# Substitutions in an antibody Fv against a flagellar FlbD family protein

The target, a flagellar FlbD family protein from Devosia (possibly one domain of it): MQIIKLTSAVASARPTVYVNVDHIISFSDQAGGCQLRVTGGNNVVAVKETAETVARLIEHAARSQTE

The starting antibody Fv: VH: QVQLVQSGAEVRKPGASVTVSCKTSGYTFTDFTMVWVRQAPGQGLEWMGVIYPEDGETYFAQKFKGRVTLTRDTSTSTVFMELSSLRSDDTAIYYCARFPPDPADLENEEDGEFWGQGTLVTVSS VL: DIVMTQSPLSLPVTPGEAASISCRSSQSLLQTDGNSSLDWYLQKPGQSPQLLIYLGSKRYTGVPHRFSGSGSGTEFTLKISRVEAEDVGVYYCMQLLNGLTFGQGTKVEIK

Backbone model:
Amino acid sequence: MQIIKLTSAVASARPTVYVNVDHIISFSDQAGGCQLRVTGGNNVVAVKETAETVARLIEHAARSQTE
Amino acid sequence: QVQLVQSGAEVRKPGASVTVSCKTSGYTFTDFTMVWVRQAPGQGLEWMGVIYPEDGETYFAQKFKGRVTLTRDTSTSTVFMELSSLRSDDTAIYYCARFPPDPADLENEEDGEFWGQGTLVTVSS
Amino acid sequence: DIVMTQSPLSLPVTPGEAASISCRSSQSLLQTDGNSSLDWYLQKPGQSPQLLIYLGSKRYTGVPHRFSGSGSGTEFTLKISRVEAEDVGVYYCMQLLNGLTFGQGTKVEIK
């Protein structure tokens, strides 16, 4: 199980968001960041990171698993 | 030592504006969010807005959109809340509060949540 | 907007008694990590609010163990196992999933 740490684009006093990579259905660029569709809980997560950054974080998490 | 020190009490007439400052010390100003909350006499707590001091981004409660401005000065580690077009029901104590962006930081006091002492703003004709 | 509803709004207690305060949200506060974005605050007379419980059930540092939070999603409870004189004040729940919304407050006082 791999967790990535993102920054919410929704009004929040505590914008840090933790997302399990295995729960990500899809993600795409949106104005001001990226939108992720996820399984479980709330289905949509808006974050400040770009889709490119999210992809890098997912890839980095996968590489750490194969060490 | 973390401190949030707010400016002193203010008296204003309806239609005027007021600015309350929140000067911070004892921590890295840009690492935490700053929340503004008010409380009318005998009433509950009401959120006004939040500012992220690193980039100055702000979000406001719908009730205050168009009347509230939040700014910061990173060189003095100070946040400013301006409320315009004042009405008598804006009479309240106004608080600033430092929130850690990541709730994991609430596990220790130094990285936790701190509140200013409050600033009474009185709006009367 | 997410609406927070507290009950009771007034809670007179005898010292040493247990107290229980309920909070309900109009929308689920459940986050993607399984925690709920719900905090509890105490405002003692003449003081700024102070955090007691975060993420629905976690005690903030320095908060006595007689305070506990429970619940998930839309229904939350703050319990005080044995009320002490210094526990008087107004208790608020607050959601911070999207914006911030406080409940109406529950005034706890010694009867």
């Amino acid at each position: 199980m791999q967790i990535i740490k993102l920054t919410s684009a929704v009004a929040s006093a505590r914008p840090t968001v933790y997302v399990n990579v295995d729960h990500i259905i899809s993600f795409s660029d949106q104005a001001g960041g990226c939108q992720l569709r996820v399984t479980g809980g709330n289905n949509v997560v808006a974050v400040k990171e770009t889709a490119e950054t999210v992809a890098r974080l997912i890839e980095h998490a996968a590489r750490s698993q194969t060490e | 030592q973390v401190q949030l020190v707010q400016s002193g009490a203010e008296v204003r007439k309806p239609g005027a504006s007021v600015t309350v400052s929140c000067k911070t010390s004892g921590y890295t100003f840009t690492d935490f969010t700053m929340v503004w909350v008010r409380q009318a006499p005998g009433q509950g707590l009401e959120w006004m807005g939040v500012i992220y001091p690193e980039d100055g981004e702000t979000y406001f409660a719908q009730k205050f959109k168009g009347r509230v401005t939040l700014t910061r000065d990173t060189s003095t580690s100070t946040v400013f809340m301006e409320l315009s077009s004042l009405r008598s029901d804006d009479t309240a104590i106004y608080y600033c509060a430092r929130f850690p962006p990541d709730p994991a930081d609430l596990e220790n006091e130094e990285d936790g949540e701190f509140w200013g002492q409050g600033t009474l703003v009185t709006v009367s004709s | 907007d997410i609406v927070m509803t507290q009950s009771p709004l007034s809670l007179p207690v005898t010292p040493g008694e247990a107290a229980s305060i309920s909070c309900r949200s109009s929308q689920s506060l459940l986050q993607t990590d399984g925690n709920s974005s719900l905090d509890w605050y105490l405002q003692k007379p003449g003081q700024s609010p102070q955090l007691l419980i975060y993420l629905g059930s976690k005690r903030y540092t320095g908060v006595p163990h007689r305070f506990s939070g429970s619940g998930s999603g839309t229904e939350f409870t703050l319990k005080i196992s044995r009320v002490e004189a210094e526990d008087v004040g107004v208790y608020y729940c607050m959601q911070l999933l999207n914006g911030l919304t406080f409940g109406q407050g529950t005034k706890v006082e010694i009867k």

The site centers on a target loop running from Ala9 to Pro15 and the strand that follows it. Antibody residues carry H: or L: for the heavy or light chain, numbered sequentially along each, and residues without a prefix belong to the target. At the start, Ala13 sits against H:Thr33, H:Val35, H:Phe99 and L:Leu100, while Arg14 forms salt bridges with H:Glu113 and L:Asp39. Two more salt bridges join Lys5 to H:Asp102 and Lys48 to H:Glu57.

All structures and binding outcomes here are computed, and none is measured. Each variant is built on and compared with the current lead, initially the starting design.

1. Binding-wise, the H:p.Ala104Arg variant is predicted to be about unchanged. This CDR-H3 alanine has no steady contact, whereas the longer arginine reaches Tyr18 and packs against it. An extra contact need not bring a net gain, and the substitution is not kept.

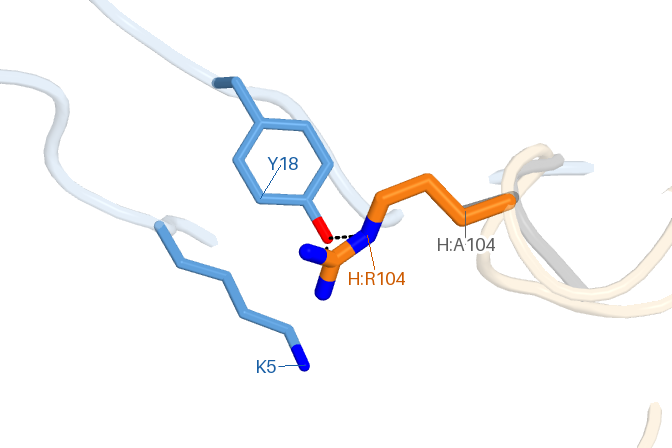
H:p.Ala104Arg near Lys5 and Tyr18, with the old side chain gray, the new one orange and target residues blue. Each close-up shows one of several predicted models, with close polar atoms joined by dashes; the description keeps to bonds found in a majority of the models.

2. With H:p.Tyr52Ala, the modeled complex seems more loosely bound. The CDR-H2 tyrosine hydrogen-bonds to the Ser12 backbone, and alanine makes no steady contact. H:Val50 gains packing, but H:Thr33 shifts its hydrogen bond from Ala13 to Ser12 and leaves Pro15, and the Lys48 salt bridge disappears. The tyrosine probably helps position its neighbors, and it stays.

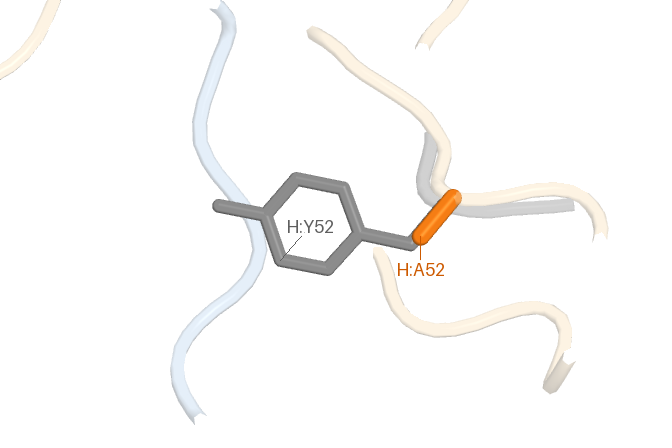
H:p.Tyr52Ala, with the old binder laid onto the new pose and no target residue close enough to draw.

3. The substitution modeled here is H:p.Pro103Asp, and it appears to impair binding severely. The CDR-H3 proline packs against Arg14, while the variant has no reliable docked structure. An acid beside arginine sounds attractive, but proline's rigid ring may be needed to shape the loop. The current lead stands.

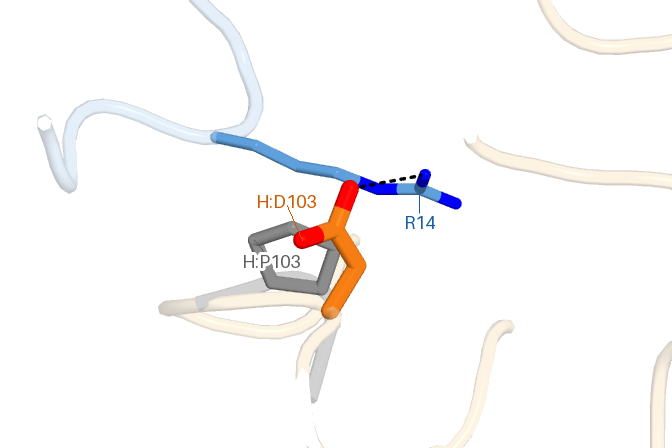
H:p.Pro103Asp beside Arg14.

4. The variant combining H:p.Tyr59Trp, H:p.Pro101Ile and L:p.Leu96Phe is predicted to have impaired binding. In CDR-H2, tryptophan adds Val10 to the existing Ala11 contact. In CDR-H3, isoleucine preserves the Pro15 packing and Thr16 hydrogen bonds. In CDR-L3, phenylalanine still lies against Arg14, and its backbone now bonds to Ser12. L:Thr32 also gains a bond to Asn20, and only the packing of H:Thr33 on Pro15 is lost. These contacts do not explain the decline or single out a cause, and all three substitutions are dropped.

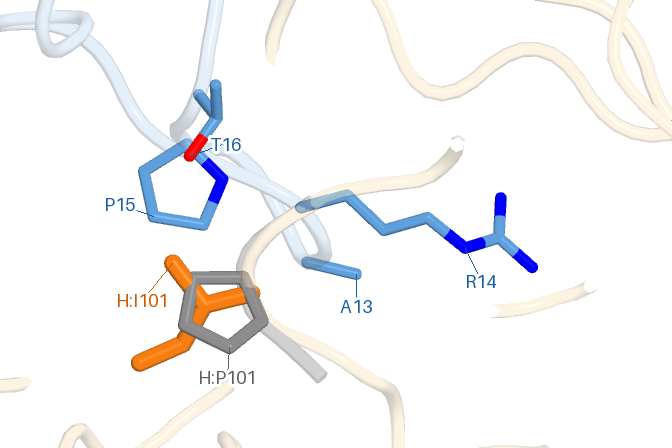
H:p.Pro101Ile with Ala13, Arg14, Pro15 and Thr16.

5. With H:p.Tyr59Phe, the complex is predicted to be much more loosely bound. Only a hydroxyl is removed, yet the variant cannot be placed on the target with confidence. The tyrosine's packing on Ala11 does not account for this, since phenylalanine has the same ring. Tyrosine is retained.

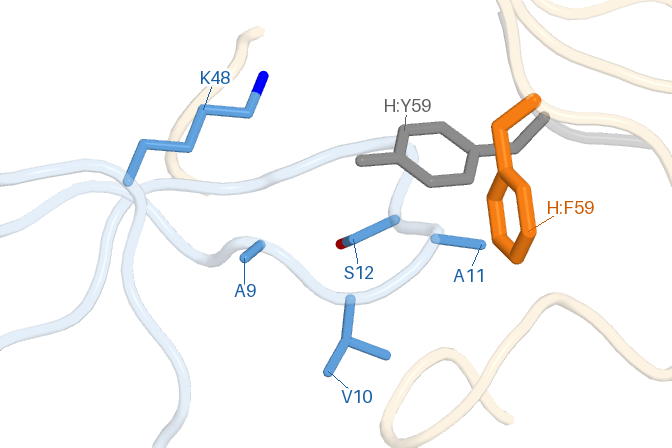
H:p.Tyr59Phe laid onto the earlier pose, near Ala9 through Ser12 and Lys48.

6. Modeled together, H:p.Tyr59Phe, H:p.Ala104Arg and L:p.Tyr54Asn appear to impair binding greatly. The framework residue L:Tyr54 only grazes Arg14 beforehand, and no dependable arrangement emerges afterward. H:p.Tyr59Phe does similar damage alone and could suffice here, so little is learned about the light-chain substitution. None is kept.

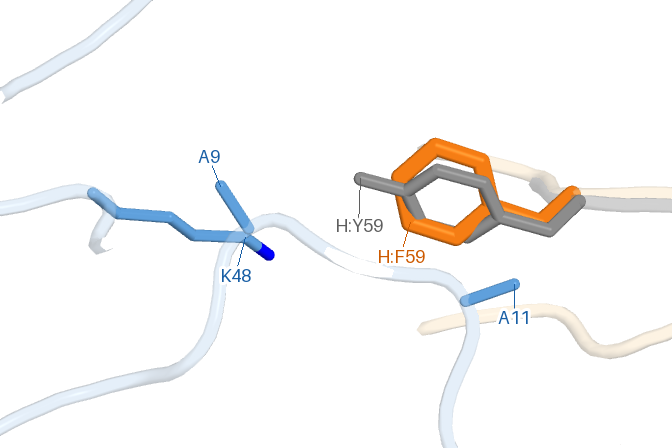
H:p.Tyr59Phe laid onto the earlier pose, near Ala9, Ala11 and Lys48.

7. For the L:p.Thr32Ser variant, predicted binding is improved. The CDR-L1 threonine makes one hydrogen bond, to the Tyr18 backbone. Serine instead packs against Val19 and hydrogen-bonds to both the Asn20 backbone and His23. Shedding a methyl group plausibly lets the hydroxyl settle farther along the strand, among more partners. This variant becomes the current lead.

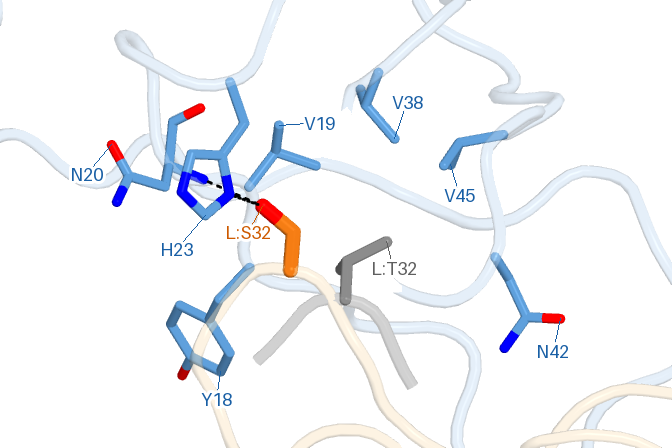
L:p.Thr32Ser with Tyr18, Val19, Asn20 and His23.

8. With H:p.Ala104Pro, the computed complex seems far more loosely bound. The alanine only brushes Tyr18 in the current lead, and the proline variant yields no trustworthy pose. Since arginine is tolerated here, the likely trouble is the backbone restriction imposed by a second proline directly after H:Pro103. Alanine stays.

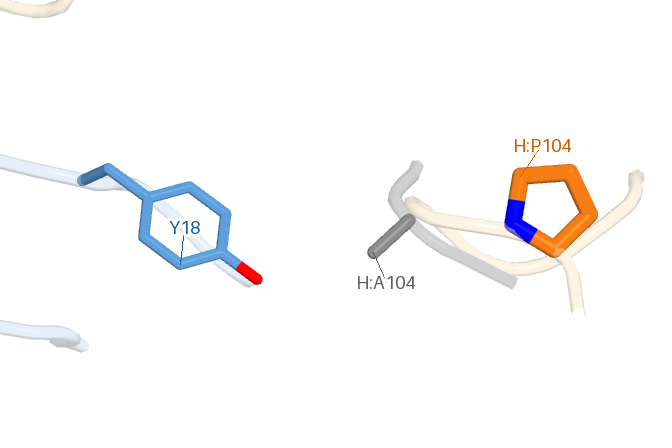
H:p.Ala104Pro laid onto the earlier pose, beside Tyr18.

9. This model carries L:p.Asn98Tyr, which appears to weaken binding sharply. The CDR-L3 asparagine packs against Val10, whereas tyrosine makes just a glancing contact with Asn42. H:Tyr59, which reaches Val10 in the current lead, loses it too. The large ring seems to fit poorly at this end of the target loop, and it is not adopted.

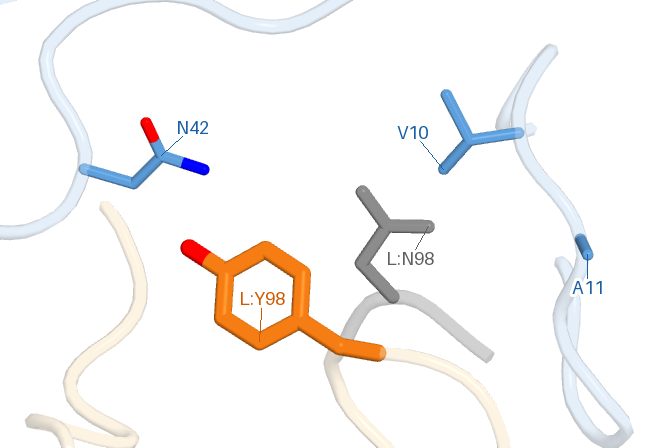
L:p.Asn98Tyr with Val10, Ala11 and Asn42.

10. Binding-wise, the H:p.Thr33Ser variant is predicted to be strongly impaired. Serine keeps this CDR-H1 position's hydrogen bond to the Ala13 backbone but loses the packing on Ala13 and Pro15. The missing methyl may leave a gap in these surroundings, so the exchange that helps in CDR-L1 does not transfer. The current lead keeps threonine.

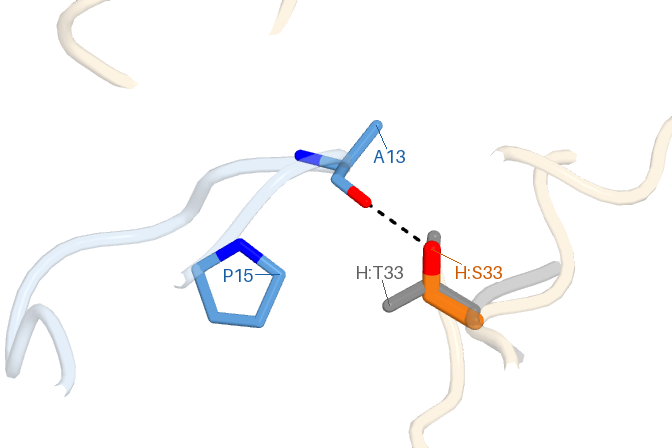
H:p.Thr33Ser beside Ala13 and Pro15.

11. With H:p.Phe99Tyr, the modeled complex seems about as tightly bound. The CDR-H3 ring still packs against Ala13 and now touches Arg14 too, but its added hydroxyl makes no hydrogen bond to the target. Either ring appears adequate, and phenylalanine stays.

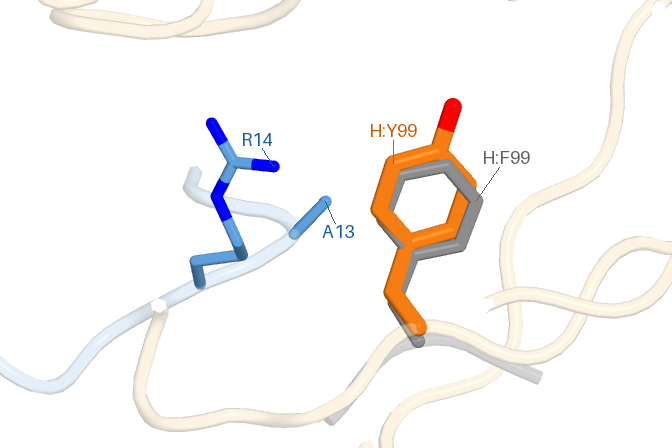
H:p.Phe99Tyr beside Ala13 and Arg14.

12. Here H:p.Tyr59Gly, H:p.Pro103Leu and L:p.Gly99Ala are modeled together, and they appear to impair binding severely. In the current lead, H:Tyr59 bonds to the Ala9 backbone and covers Val10 and Ala11, H:Pro103 rests on Arg14, and L:Gly99 of CDR-L3 pairs backbone to backbone with Ala11. With all three replaced, the docking is uncertain. Both heavy-chain positions have already proved sensitive, but the blame cannot be divided, and the set is discarded.

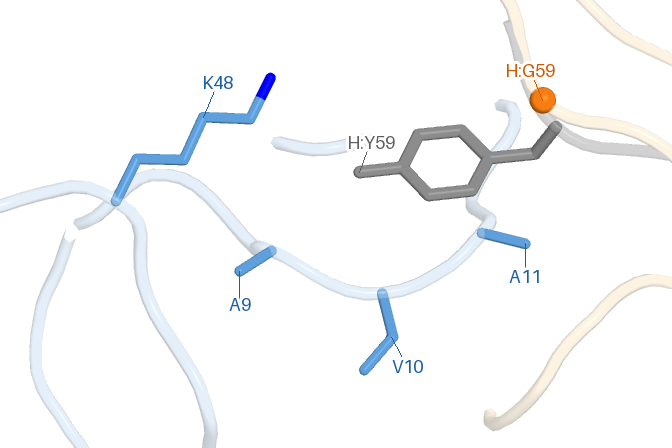
H:p.Tyr59Gly laid onto the earlier pose, near Ala9, Val10, Ala11 and Lys48.

13. The variant with H:p.Tyr59Gln, H:p.Phe99Trp and L:p.Leu100Gly has greatly impaired predicted binding. Glutamine retains Ala11 but loses Val10 and the Ala9 hydrogen bond. Tryptophan keeps the Ala13 contact, while glycine in CDR-L3 gives up leucine's packing on that residue. Thinner coverage of the loop is a plausible cause, though no substitution is isolated. The current lead is unchanged.

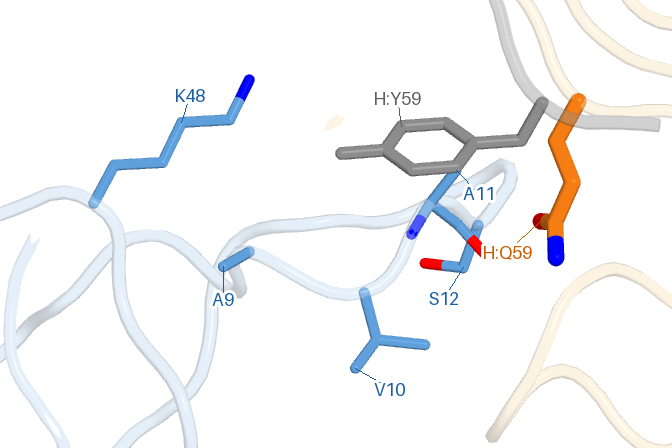
H:p.Tyr59Gln with Ala9 through Ser12 and Lys48.

14. With L:p.Ser32Lys, the complex is expected to be much more loosely bound. The antibody docks differently, and serine's contacts with Val19, Asn20 and His23 give way to lysine's with Phe27, Ser28, Gln35 and Arg37. A long, charged side chain probably cannot fit where serine sits, and its new contacts do not compensate. Serine remains.

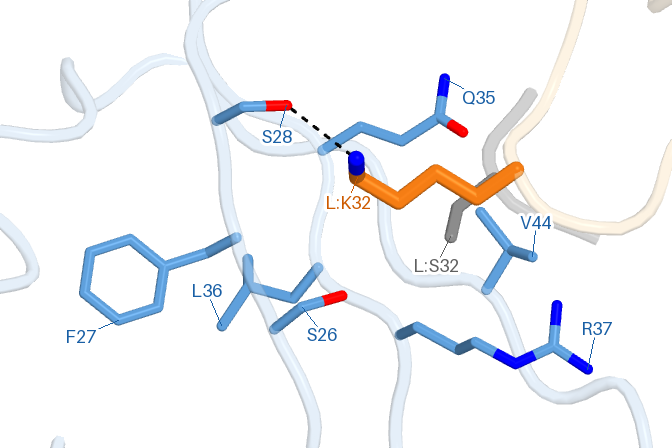
L:p.Ser32Lys, with the old binder laid onto the new pose, near Phe27, Ser28, Gln35 and Arg37.

15. Modeling L:p.Leu96Asp suggests that it enhances binding. Leucine merely packs against Arg14. Aspartate forms a salt bridge with it, hydrogen-bonds to Ser12 and to the backbones of Ala13 and Arg14, and packs on Ser12 and Ala13. L:Leu100 also gains Ser12, although H:Glu113 loses its salt bridge. A short carboxylate apparently suits this spot because it can satisfy both the arginine's charge and the loop's backbone amides. This variant becomes the current lead.

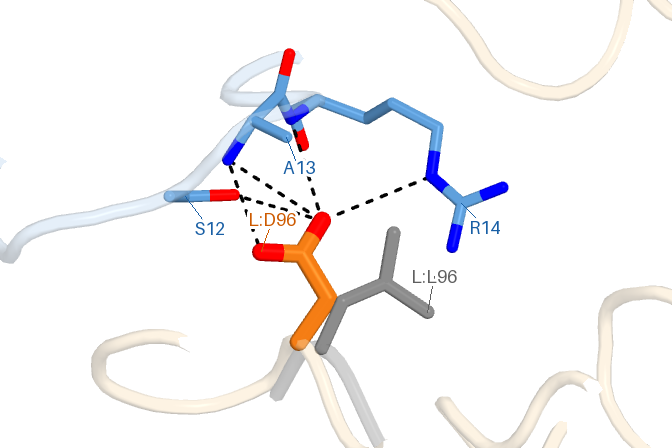
L:p.Leu96Asp with Ser12, Ala13 and Arg14.

16. Binding-wise, the H:p.Tyr52Gln variant is predicted to be impaired. Tyrosine bonds to the Ser12 backbone and, in the current lead, packs on Pro15, while glutamine only skims both. H:Glu113 regains Arg14, but H:Thr33 loses Pro15 and H:Tyr59 loses its Ala9 bond. As with alanine, removing the ring seems to unsettle the neighbors, so tyrosine stays.

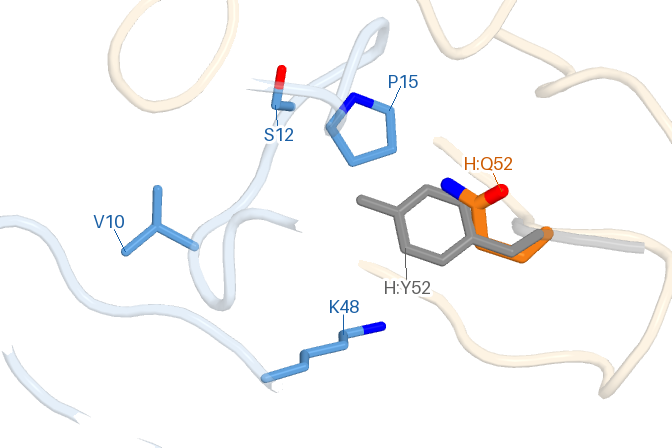
H:p.Tyr52Gln with Val10, Ser12, Pro15 and Lys48.

17. With H:p.Thr33Asn, H:p.Pro101Phe and H:p.Ala104Arg, the modeled complex seems more tightly bound. Asparagine keeps the Ala13 backbone bond, phenylalanine preserves the Pro15 and Thr16 contacts, and arginine packs on Tyr18. Around Arg14, H:Pro100 and H:Leu106 add packing and the H:Glu113 salt bridge returns, suggesting that CDR-H3 settles more closely. Asparagine loses the same packing as serine in variant 10, so that loss is not always decisive. Arginine alone was neutral on an earlier lead, and no single substitution can be credited. All three are carried forward.

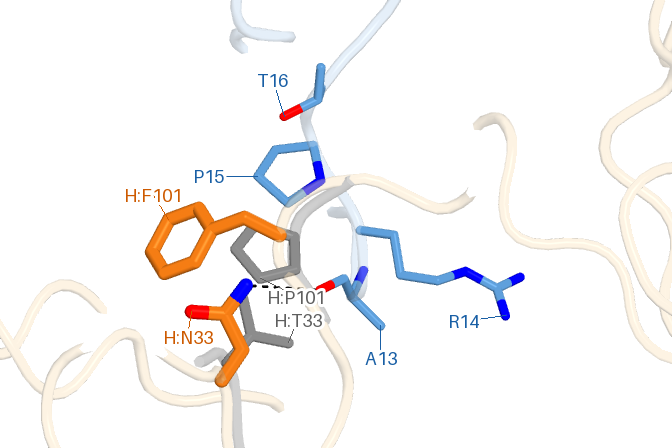
H:p.Pro101Phe and H:p.Thr33Asn with Ala13, Arg14, Pro15 and Thr16.

Variant 17 is the best design overall, with a confidently modeled interface and far better predicted binding than the start. It carries L:p.Thr32Ser, L:p.Leu96Asp, H:p.Thr33Asn, H:p.Pro101Phe and H:p.Ala104Arg.

Its sequences: VH: QVQLVQSGAEVRKPGASVTVSCKTSGYTFTDFNMVWVRQAPGQGLEWMGVIYPEDGETYFAQKFKGRVTLTRDTSTSTVFMELSSLRSDDTAIYYCARFPFDPRDLENEEDGEFWGQGTLVTVSS VL: DIVMTQSPLSLPVTPGEAASISCRSSQSLLQSDGNSSLDWYLQKPGQSPQLLIYLGSKRYTGVPHRFSGSGSGTEFTLKISRVEAEDVGVYYCMQDLNGLTFGQGTKVEIK

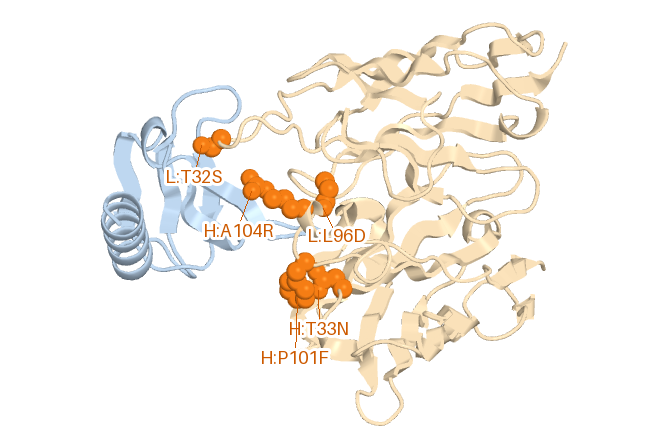
The whole final complex, with the target pale blue, the binder pale orange and side chains that differ from the start as orange spheres.

The predictions favor a binder that encloses the Ala9 to Pro15 loop and hydrogen-bonds to its backbone. Arg14 is best met by acids, with L:Asp96 joining L:Asp39 and H:Glu113, and by packing from CDR-H3, including H:Pro103. Ala13 sits against H:Val35, L:Leu100 and an aromatic ring at H:99. Tyrosine is preferred at H:52 and H:59, compact asparagine at L:98 and small, polar serine at L:32. The salt bridges from H:Asp102 and H:Glu57 persist, though neither residue is varied, and H:Asn33, H:Phe101 and H:Arg104 are supported only as a set.

The models argue against bulk at L:98, lysine at L:32, serine at H:33, aspartate at H:103, proline at H:104, and removing either the ring at H:52 or the hydroxyl at H:59.